The target was a bacterial cupin type-2 domain-containing protein.

Target sequence: MKNLFDKKNIDWSKEISEILATGSNVRVERIVSTGQSSPKDFWYDQEEFEWVCVIQGEGIIDWADGARRTLKVGDWVLISPHEKHRVSSTTKEPPCIWLAFFWKE

Starting nanobody, numbered sequentially like the target: QVQLQESGGGLVQPGGSLRLSCAASGLTFSYYNMGWFRQAPGKEREFVAMINYGGTSTDYADSVKGRFTISRDNGKNTVYLQMDSLKPEDTAVYYCAAQFSSRFVSPAPDQYDSWGQGTQVTVSS

This is the structural model for those sequences.
Amino acid sequence: MKNLFDKKNIDWSKEISEILATGSNVRVERIVSTGQSSPKDFWYDQEEFEWVCVIQGEGIIDWADGARRTLKVGDWVLISPHEKHRVSSTTKEPPCIWLAFFWKE
Amino acid sequence: QVQLQESGGGLVQPGGSLRLSCAASGLTFSYYNMGWFRQAPGKEREFVAMINYGGTSTDYADSVKGRFTISRDNGKNTVYLQMDSLKPEDTAVYYCAAQFSSRFVSPAPDQYDSWGQGTQVTVSS
């Protein structure tokens, strides 16, 4: 029995990531954030494409160019390689659950 | 079983350089953010540097910016800390730490899952 809305594996002190599937150049993760955010000046700069959807709670992603997206349940974004971004806010109640696909060409 | 083993510590004079290494096993290293922390006697463990799983994003404590460089080699499952222009206040036990996260990174020690045993760095004339 596998369910993305499973309330198991919640840690209220830190973000928990679970690999759901892997391939040669792809991985799928379920990520549960409980109010965590990246430090203000720390930007992710990744080699992978990332498709990410919020399936519970809300999360805010900032881009280094000033763009900002508030993702509510069902919202998704595609992050291209080397797009500098950070998670600036996540909800704690309810926990923010992300479904993320990472791949390289 | 995740294991982290630091090496490269030692005694060095002020202004000198040292390179720390941390070898990792028991994990898929390319999925882990890596960090260096340090602890001086009588003080709390403090953040020094971190590097994301792909090696493309880094962050440093203000006290070491411009002097320390974190890097990683995912082919060798190793993270490095190049320490230049060392000062007596850099004297501490240095710890390597690993965090599985693709979304969130933090300088807080309680966000890291695995820790090495530490290597002593002493900067003294």

Every structure and binding outcome here was predicted, with no experimental measurement behind it.

## Step 1: T58S, F100L, S102P and Q111W

In the starting binder, T58 grazed target F42, and F100 lay against target S17, I19 and E29. Binder S102 made only glancing contacts, while Q111 touched target K14 and hydrogen-bonded to the S13 backbone.

The four mutations were computed to be favorable and became the reference. P102 settled against target S17, I31 and F102, and W111 added target E15 and Q36 to glutamine's contacts. S58 changed little, and L100 lost target E29. Fuller packing in the CDR3 loop plausibly helped, although this step could not apportion credit.

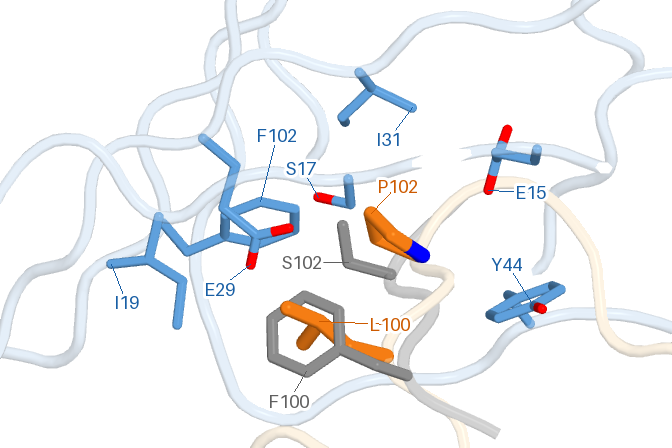
Binder S102P and F100L near target S17, I19, I31 and F102, with old side chains gray, new ones orange and target residues blue. In every panel, a dashed line is a polar contact in that particular model; a bond that most other predictions lack is treated as absent in the text.

## Step 2: Y31W, Y53F, L100I and R103D

Binder Y31 rested on target I19 and R27, Y53 on Y44 and Q46, and L100 on S17 and I19. Binder R103 lay among target E15, I31, V87 and W98, forming a salt bridge with E50.

This set was computed to be strongly unfavorable and was dropped. No reliable binding pose emerged. Placing aspartate near two target glutamates was one possible cause; removing the hydroxyl of Y53, which had hydrogen-bonded to target Q46, was another.

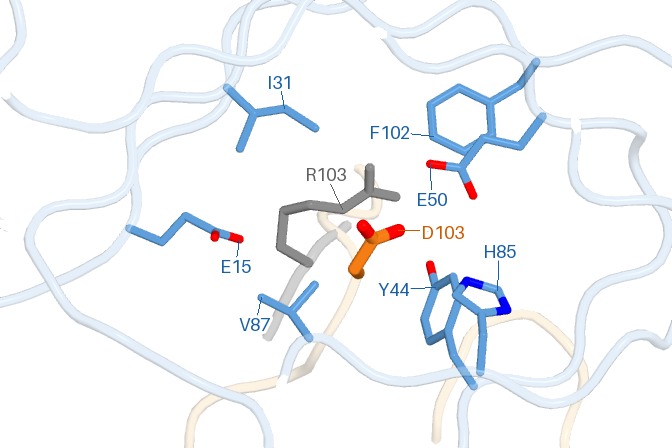
Binder R103D near target E15, I31, E50 and V87.

## Step 3: Y53W, T56G, L100W and R103G

Binder positions 53, 100 and 103 changed again, along with T56, which touched target D45 and hydrogen-bonded to its backbone.

The combination was computed to be highly unfavorable and was discarded. The binder could not be placed with confidence. The glycines may have stripped away useful contacts, or the tryptophans may have crowded their sites.

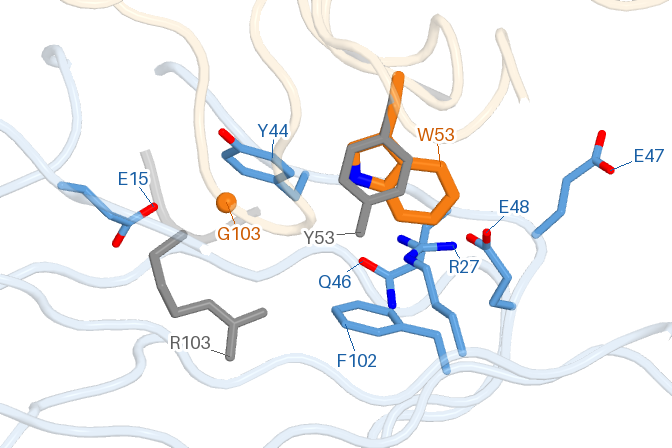
Binder R103G and Y53W, laid onto the reference pose, near target E15, Y44, Q46 and E48.

## Step 4: S58D and S101E

Binder S58 only brushed target F42, whereas S101 hydrogen-bonded to target E15.

Computed to be strongly unfavorable, the pair left the reference unchanged. There was no dependable pose to inspect. A glutamate at 101 might have repelled the target carboxylate that serine had bonded to, but S58D could also have contributed.

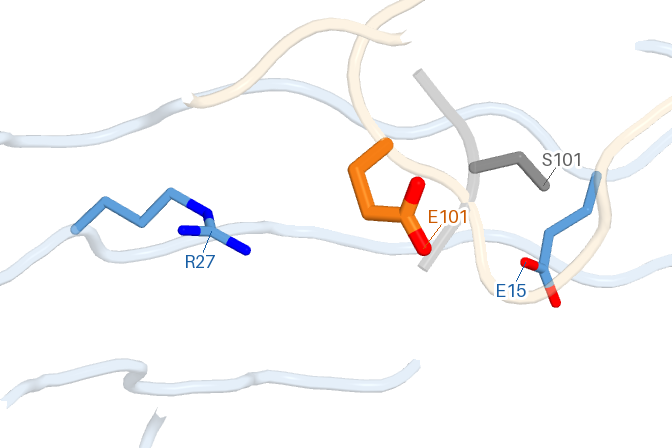
Binder S101E near target E15 and R27.

## Step 5: W111Y

Binder W111, in CDR3, covered target K14, E15 and Q36 and hydrogen-bonded to the S13 backbone.

Tyrosine was computed to be very unfavorable and was not kept. With no trustworthy pose, the explanation remained an inference: aromatic character was apparently not enough, and tryptophan's shape or ring NH may have mattered.

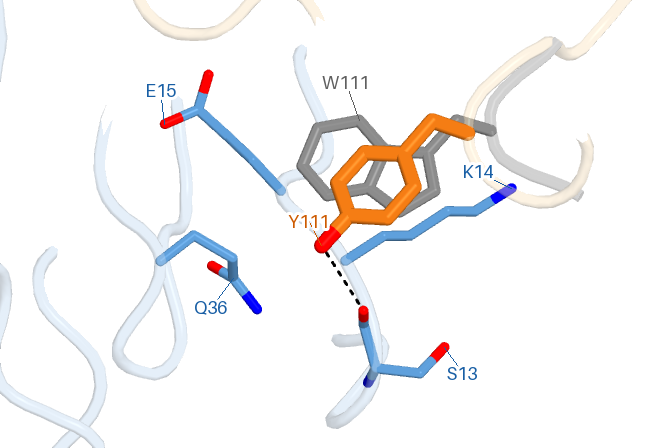
Binder W111Y near target S13, K14, E15 and Q36.

## Step 6: W111I

The same binder tryptophan, lying along the target's S13–E15 loop, was exchanged for a branched aliphatic residue.

This mutation was computed to be strongly unfavorable, and W111 stayed. Again the pose was uncertain. Isoleucine offers neither a flat ring nor a side-chain hydrogen-bond donor, which may have made it a poor match for this polar loop.

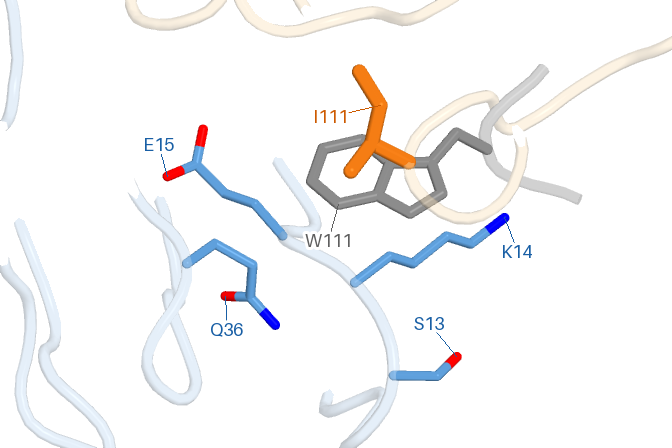
Binder W111I near target S13, K14, E15 and Q36.

## Step 7: T56R and P107Y

Binder T56, in CDR2, touched target D45 and bonded to its backbone. In the reference, CDR3 residue P107 had no consistent target contact.

Together the mutations were computed to be favorable, giving a new reference. R56 formed a salt bridge with target D45, and Y107 lay against target P39. Binder M50, N52 and V105 also gained contacts, with target F42, D45 and P39 respectively. Charge pairing and aromatic packing on proline were both reasonable explanations, and neither was tested alone.

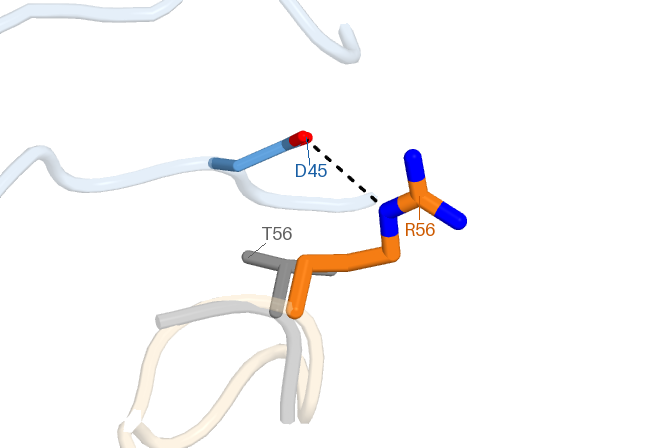
Binder T56R beside target D45.

## Step 8: R103D

This time binder R103 changed alone, putting in play its salt bridge with target E50 and its packing on E15, I31, V87 and W98.

The charge reversal was computed to be highly unfavorable and was rejected. No confident pose remained, so this mutation alone could have accounted for step 2. A short, charged side chain probably filled the hydrophobic pocket poorly while repelling the nearby glutamates.

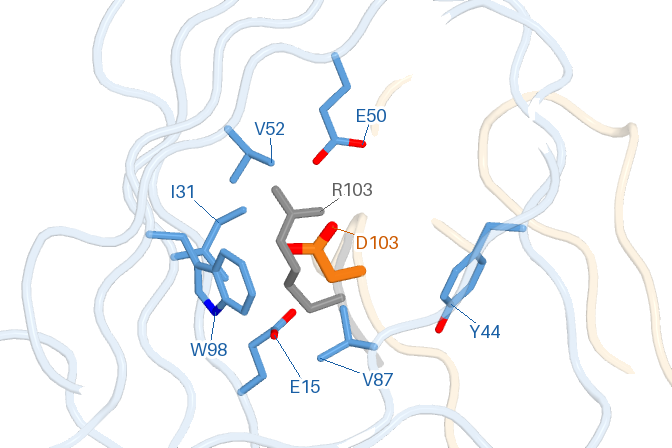
Binder R103D near target E15, I31, E50, V87 and W98.

## Step 9: P102S

Binder P102, which sat against target S17 and I31, was returned to the starting serine.

The reversion was computed to be strongly unfavorable, so proline stayed. S102 packed only on target F102, and its binder neighbors S101 and F104 lost backbone hydrogen bonds to target Y44 and E15, respectively. Proline restricts backbone motion, so it probably held this stretch of CDR3 in shape as well as providing contact.

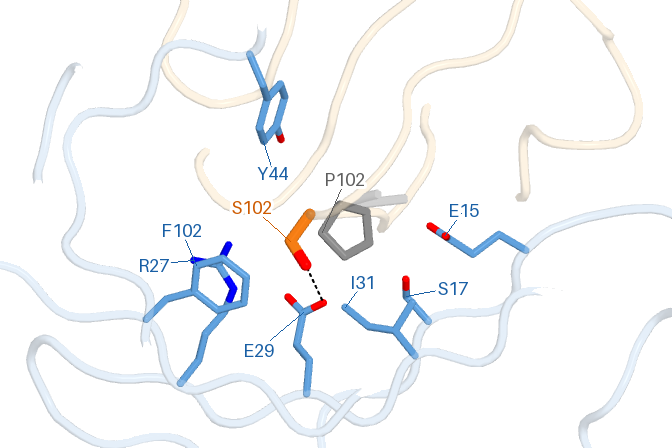
Binder P102S near target S17, I31, Y44 and F102.

## Step 10: F104D

Binder F104 packed against target E15, S33, Q36, S37, V87 and T90, while its backbone hydrogen-bonded to E15 and Y44.

Aspartate was computed to be very unfavorable here and was not retained. D104 kept those backbone bonds but lost target S33, V87 and T90, and brought negative charge close to E15. Lost packing and repulsion likely both contributed.

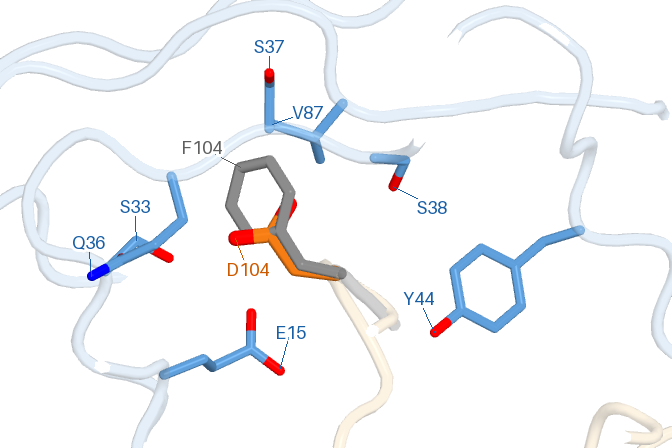
Binder F104D near target E15, S33, Q36, S37 and V87.

## Step 11: D110G

Binder D110 hydrogen-bonded to target K14 through its own backbone.

The mutation was computed to be roughly neutral, and the reference kept D110. Glycine made the same bond, suggesting that the side chain added little.

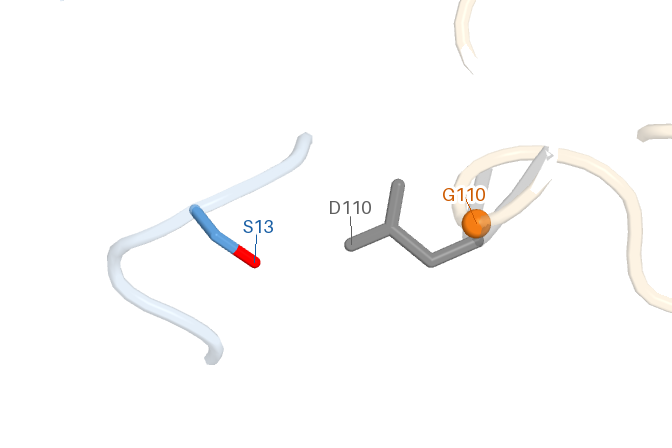
Binder D110G near target S13.

## Step 12: W111Q

Binder W111, spanning target S13–E15 and Q36, was returned to the starting glutamine.

This was computed to be unfavorable, though less so than the two earlier replacements, and was dropped. Q111 kept the target S13 bond and K14 contact but no longer reached E15 or Q36. Glutamine and tryptophan both carry a side-chain NH, which might explain why they held a pose when tyrosine and isoleucine did not. Tryptophan's advantage probably lay in its broader surface.

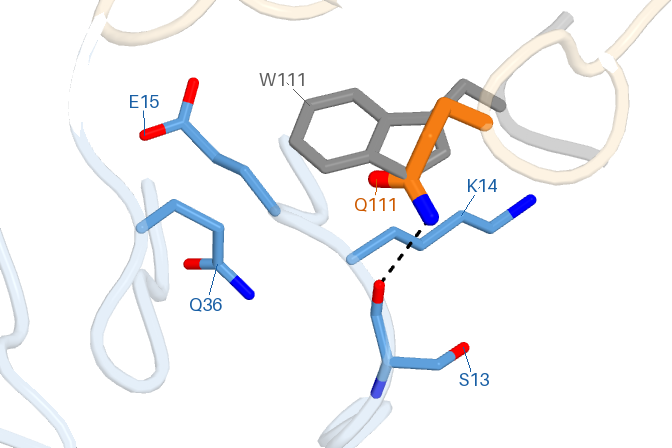
Binder W111Q near target S13, K14, E15 and Q36.

## Step 13: S101K and P102S

Binder S101 hydrogen-bonded to target E15 and, through its backbone, to Y44. Binder P102 contacted target S17 and I31.

The pair was computed to be strongly unfavorable and was set aside. It yielded no reliable pose. Because P102S had been costly by itself, lysine's share was unclear.

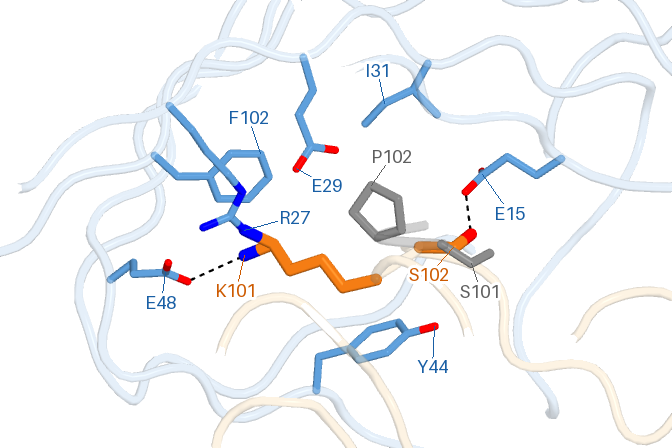
Binder S101K and P102S near target E15, E29, I31 and Y44.

## Step 14: R56S, L100F, S101R and W111Q

Binder R56 paired with target D45, L100 touched S17 and I19, S101 bonded to E15 and Y44, and W111 covered the S13–E15 loop.

These mutations were computed to be highly unfavorable, and none was kept. S56 traded the salt bridge for a bond to the target D45 backbone, F100 matched leucine's contacts, and Q111 again covered less. R101 formed a salt bridge with target E48 but approached the like-charged R27 and lost serine's bonds. Binder P102 also lost target S17 and I31, suggesting a displaced loop, though no single cause was isolated.

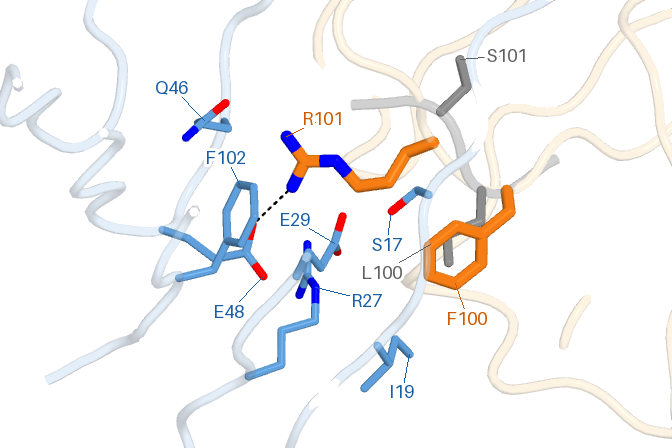
Binder S101R and L100F near target S17, I19, R27 and E48.

## Step 15: R103M

Binder R103 combined a salt bridge to target E50 with packing on E15, I31, V87 and W98.

Methionine was computed to be favorable and entered the reference. It preserved the packing and the backbone bond to target E15, without the salt bridge. The pocket apparently valued a long, flexible side chain more than a positive charge, perhaps because shedding water from arginine cost more than the ion pair repaid.

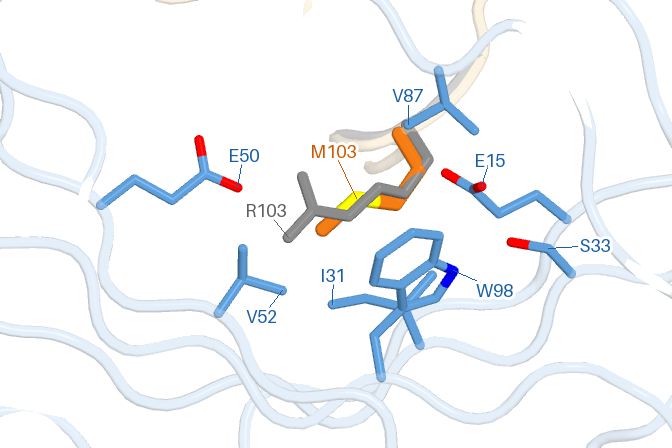
Binder R103M near target I31, E50, V52, V87 and W98.

## Step 16: S57L, S101T, M103L and D110S

Binder S57 touched target F42 and hydrogen-bonded to the backbones of W43 and D45. Binder S101 bonded to target E15 and Y44, M103 filled the pocket by W98, and D110 bonded to K14.

The set was computed to be strongly unfavorable and was discarded. L103 and S110 preserved their predecessors' contacts. L57 packed on target F42, W43 and Y44 but lost both hydrogen bonds, and T101 touched target E15 without bonding to it. Those polar losses were the likeliest causes, although the mutations were not separated.

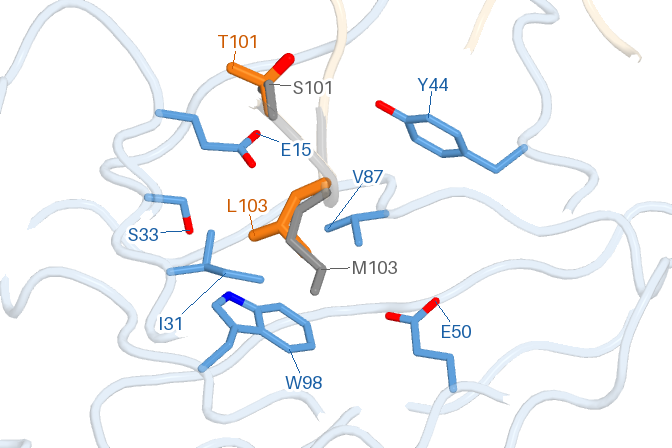
Binder M103L and S101T near target E15, I31, Y44 and W98.

## Step 17: N52A

Binder N52, in CDR2, lay against target Y44 and hydrogen-bonded to the D45 backbone.

The truncation was computed to be favorable and was carried forward. A52 kept the Y44 contact without the bond, while binder Y53 gained target F102 and binder F104 gained target S89. A smaller residue may have let the loops seat better, but the contacts did not clearly explain the gain.

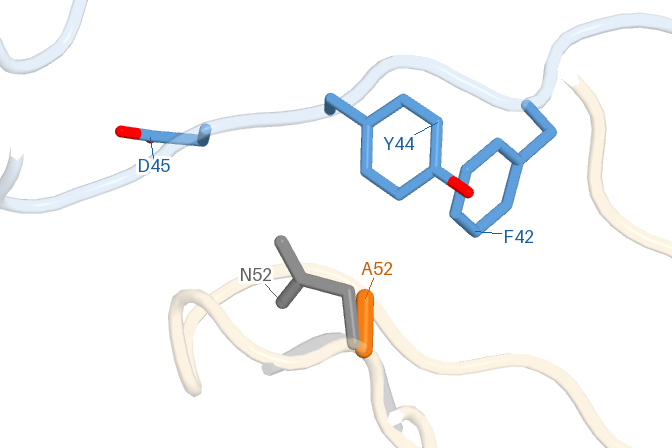
Binder N52A near target F42, Y44 and D45.

## Step 18: M103T

In the reference, binder M103 contacted target E15, I31, V52, V87 and W98.

Threonine was computed to be unfavorable, so methionine remained. T103 added a hydrogen bond to target E15 but lost I31 and V52. The bond evidently did not compensate for leaving the hydrophobic pocket partly empty.

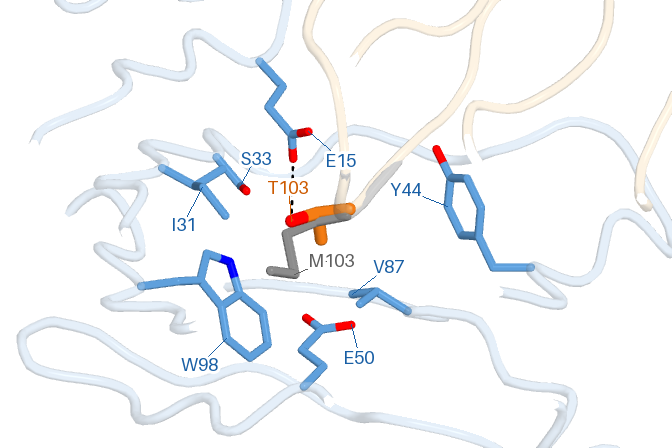
Binder M103T near target E15, I31, V87 and W98.

## What the predictions favored

The best design came from step 17 and carried N52A, T56R, T58S, F100L, S102P, R103M, P107Y and Q111W. It had a confidently modelled interface and was computed to be far more favorable than the start.

Final sequence: QVQLQESGGGLVQPGGSLRLSCAASGLTFSYYNMGWFRQAPGKEREFVAMIAYGGRSSDYADSVKGRFTISRDNGKNTVYLQMDSLKPEDTAVYYCAAQLSPMFVSYAPDWYDSWGQGTQVTVSS

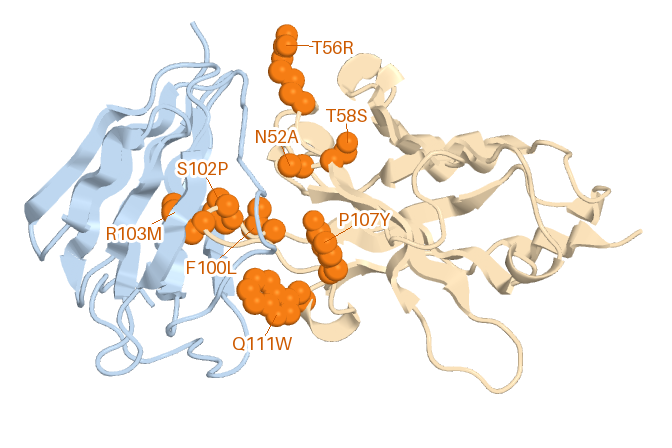
The final complex, with the target pale blue, the binder pale orange and side chains differing from the start as orange spheres.

The clearest predicted preferences lay in the binder's CDR3: proline at 102 against target S17 and I31, long nonpolar methionine at 103 in the pocket by V52, V87 and W98, phenylalanine at 104 beside Q36 and S37, and tryptophan at 111 along S13–E15. The side chain at binder 110 seemed dispensable.

Against the target's F42–D45 loop, the predictions favored a small alanine at binder 52. With support only from combined mutations, they also favored arginine at 56 near target D45, tyrosine at 107 on target P39, and hydrogen-bonding serines at 57 and 101.

They argued against acidic residues at binder 103 and 104, near the target's glutamates, against replacing P102 or W111, and against trading hydrophobic packing at 103 for an extra hydrogen bond.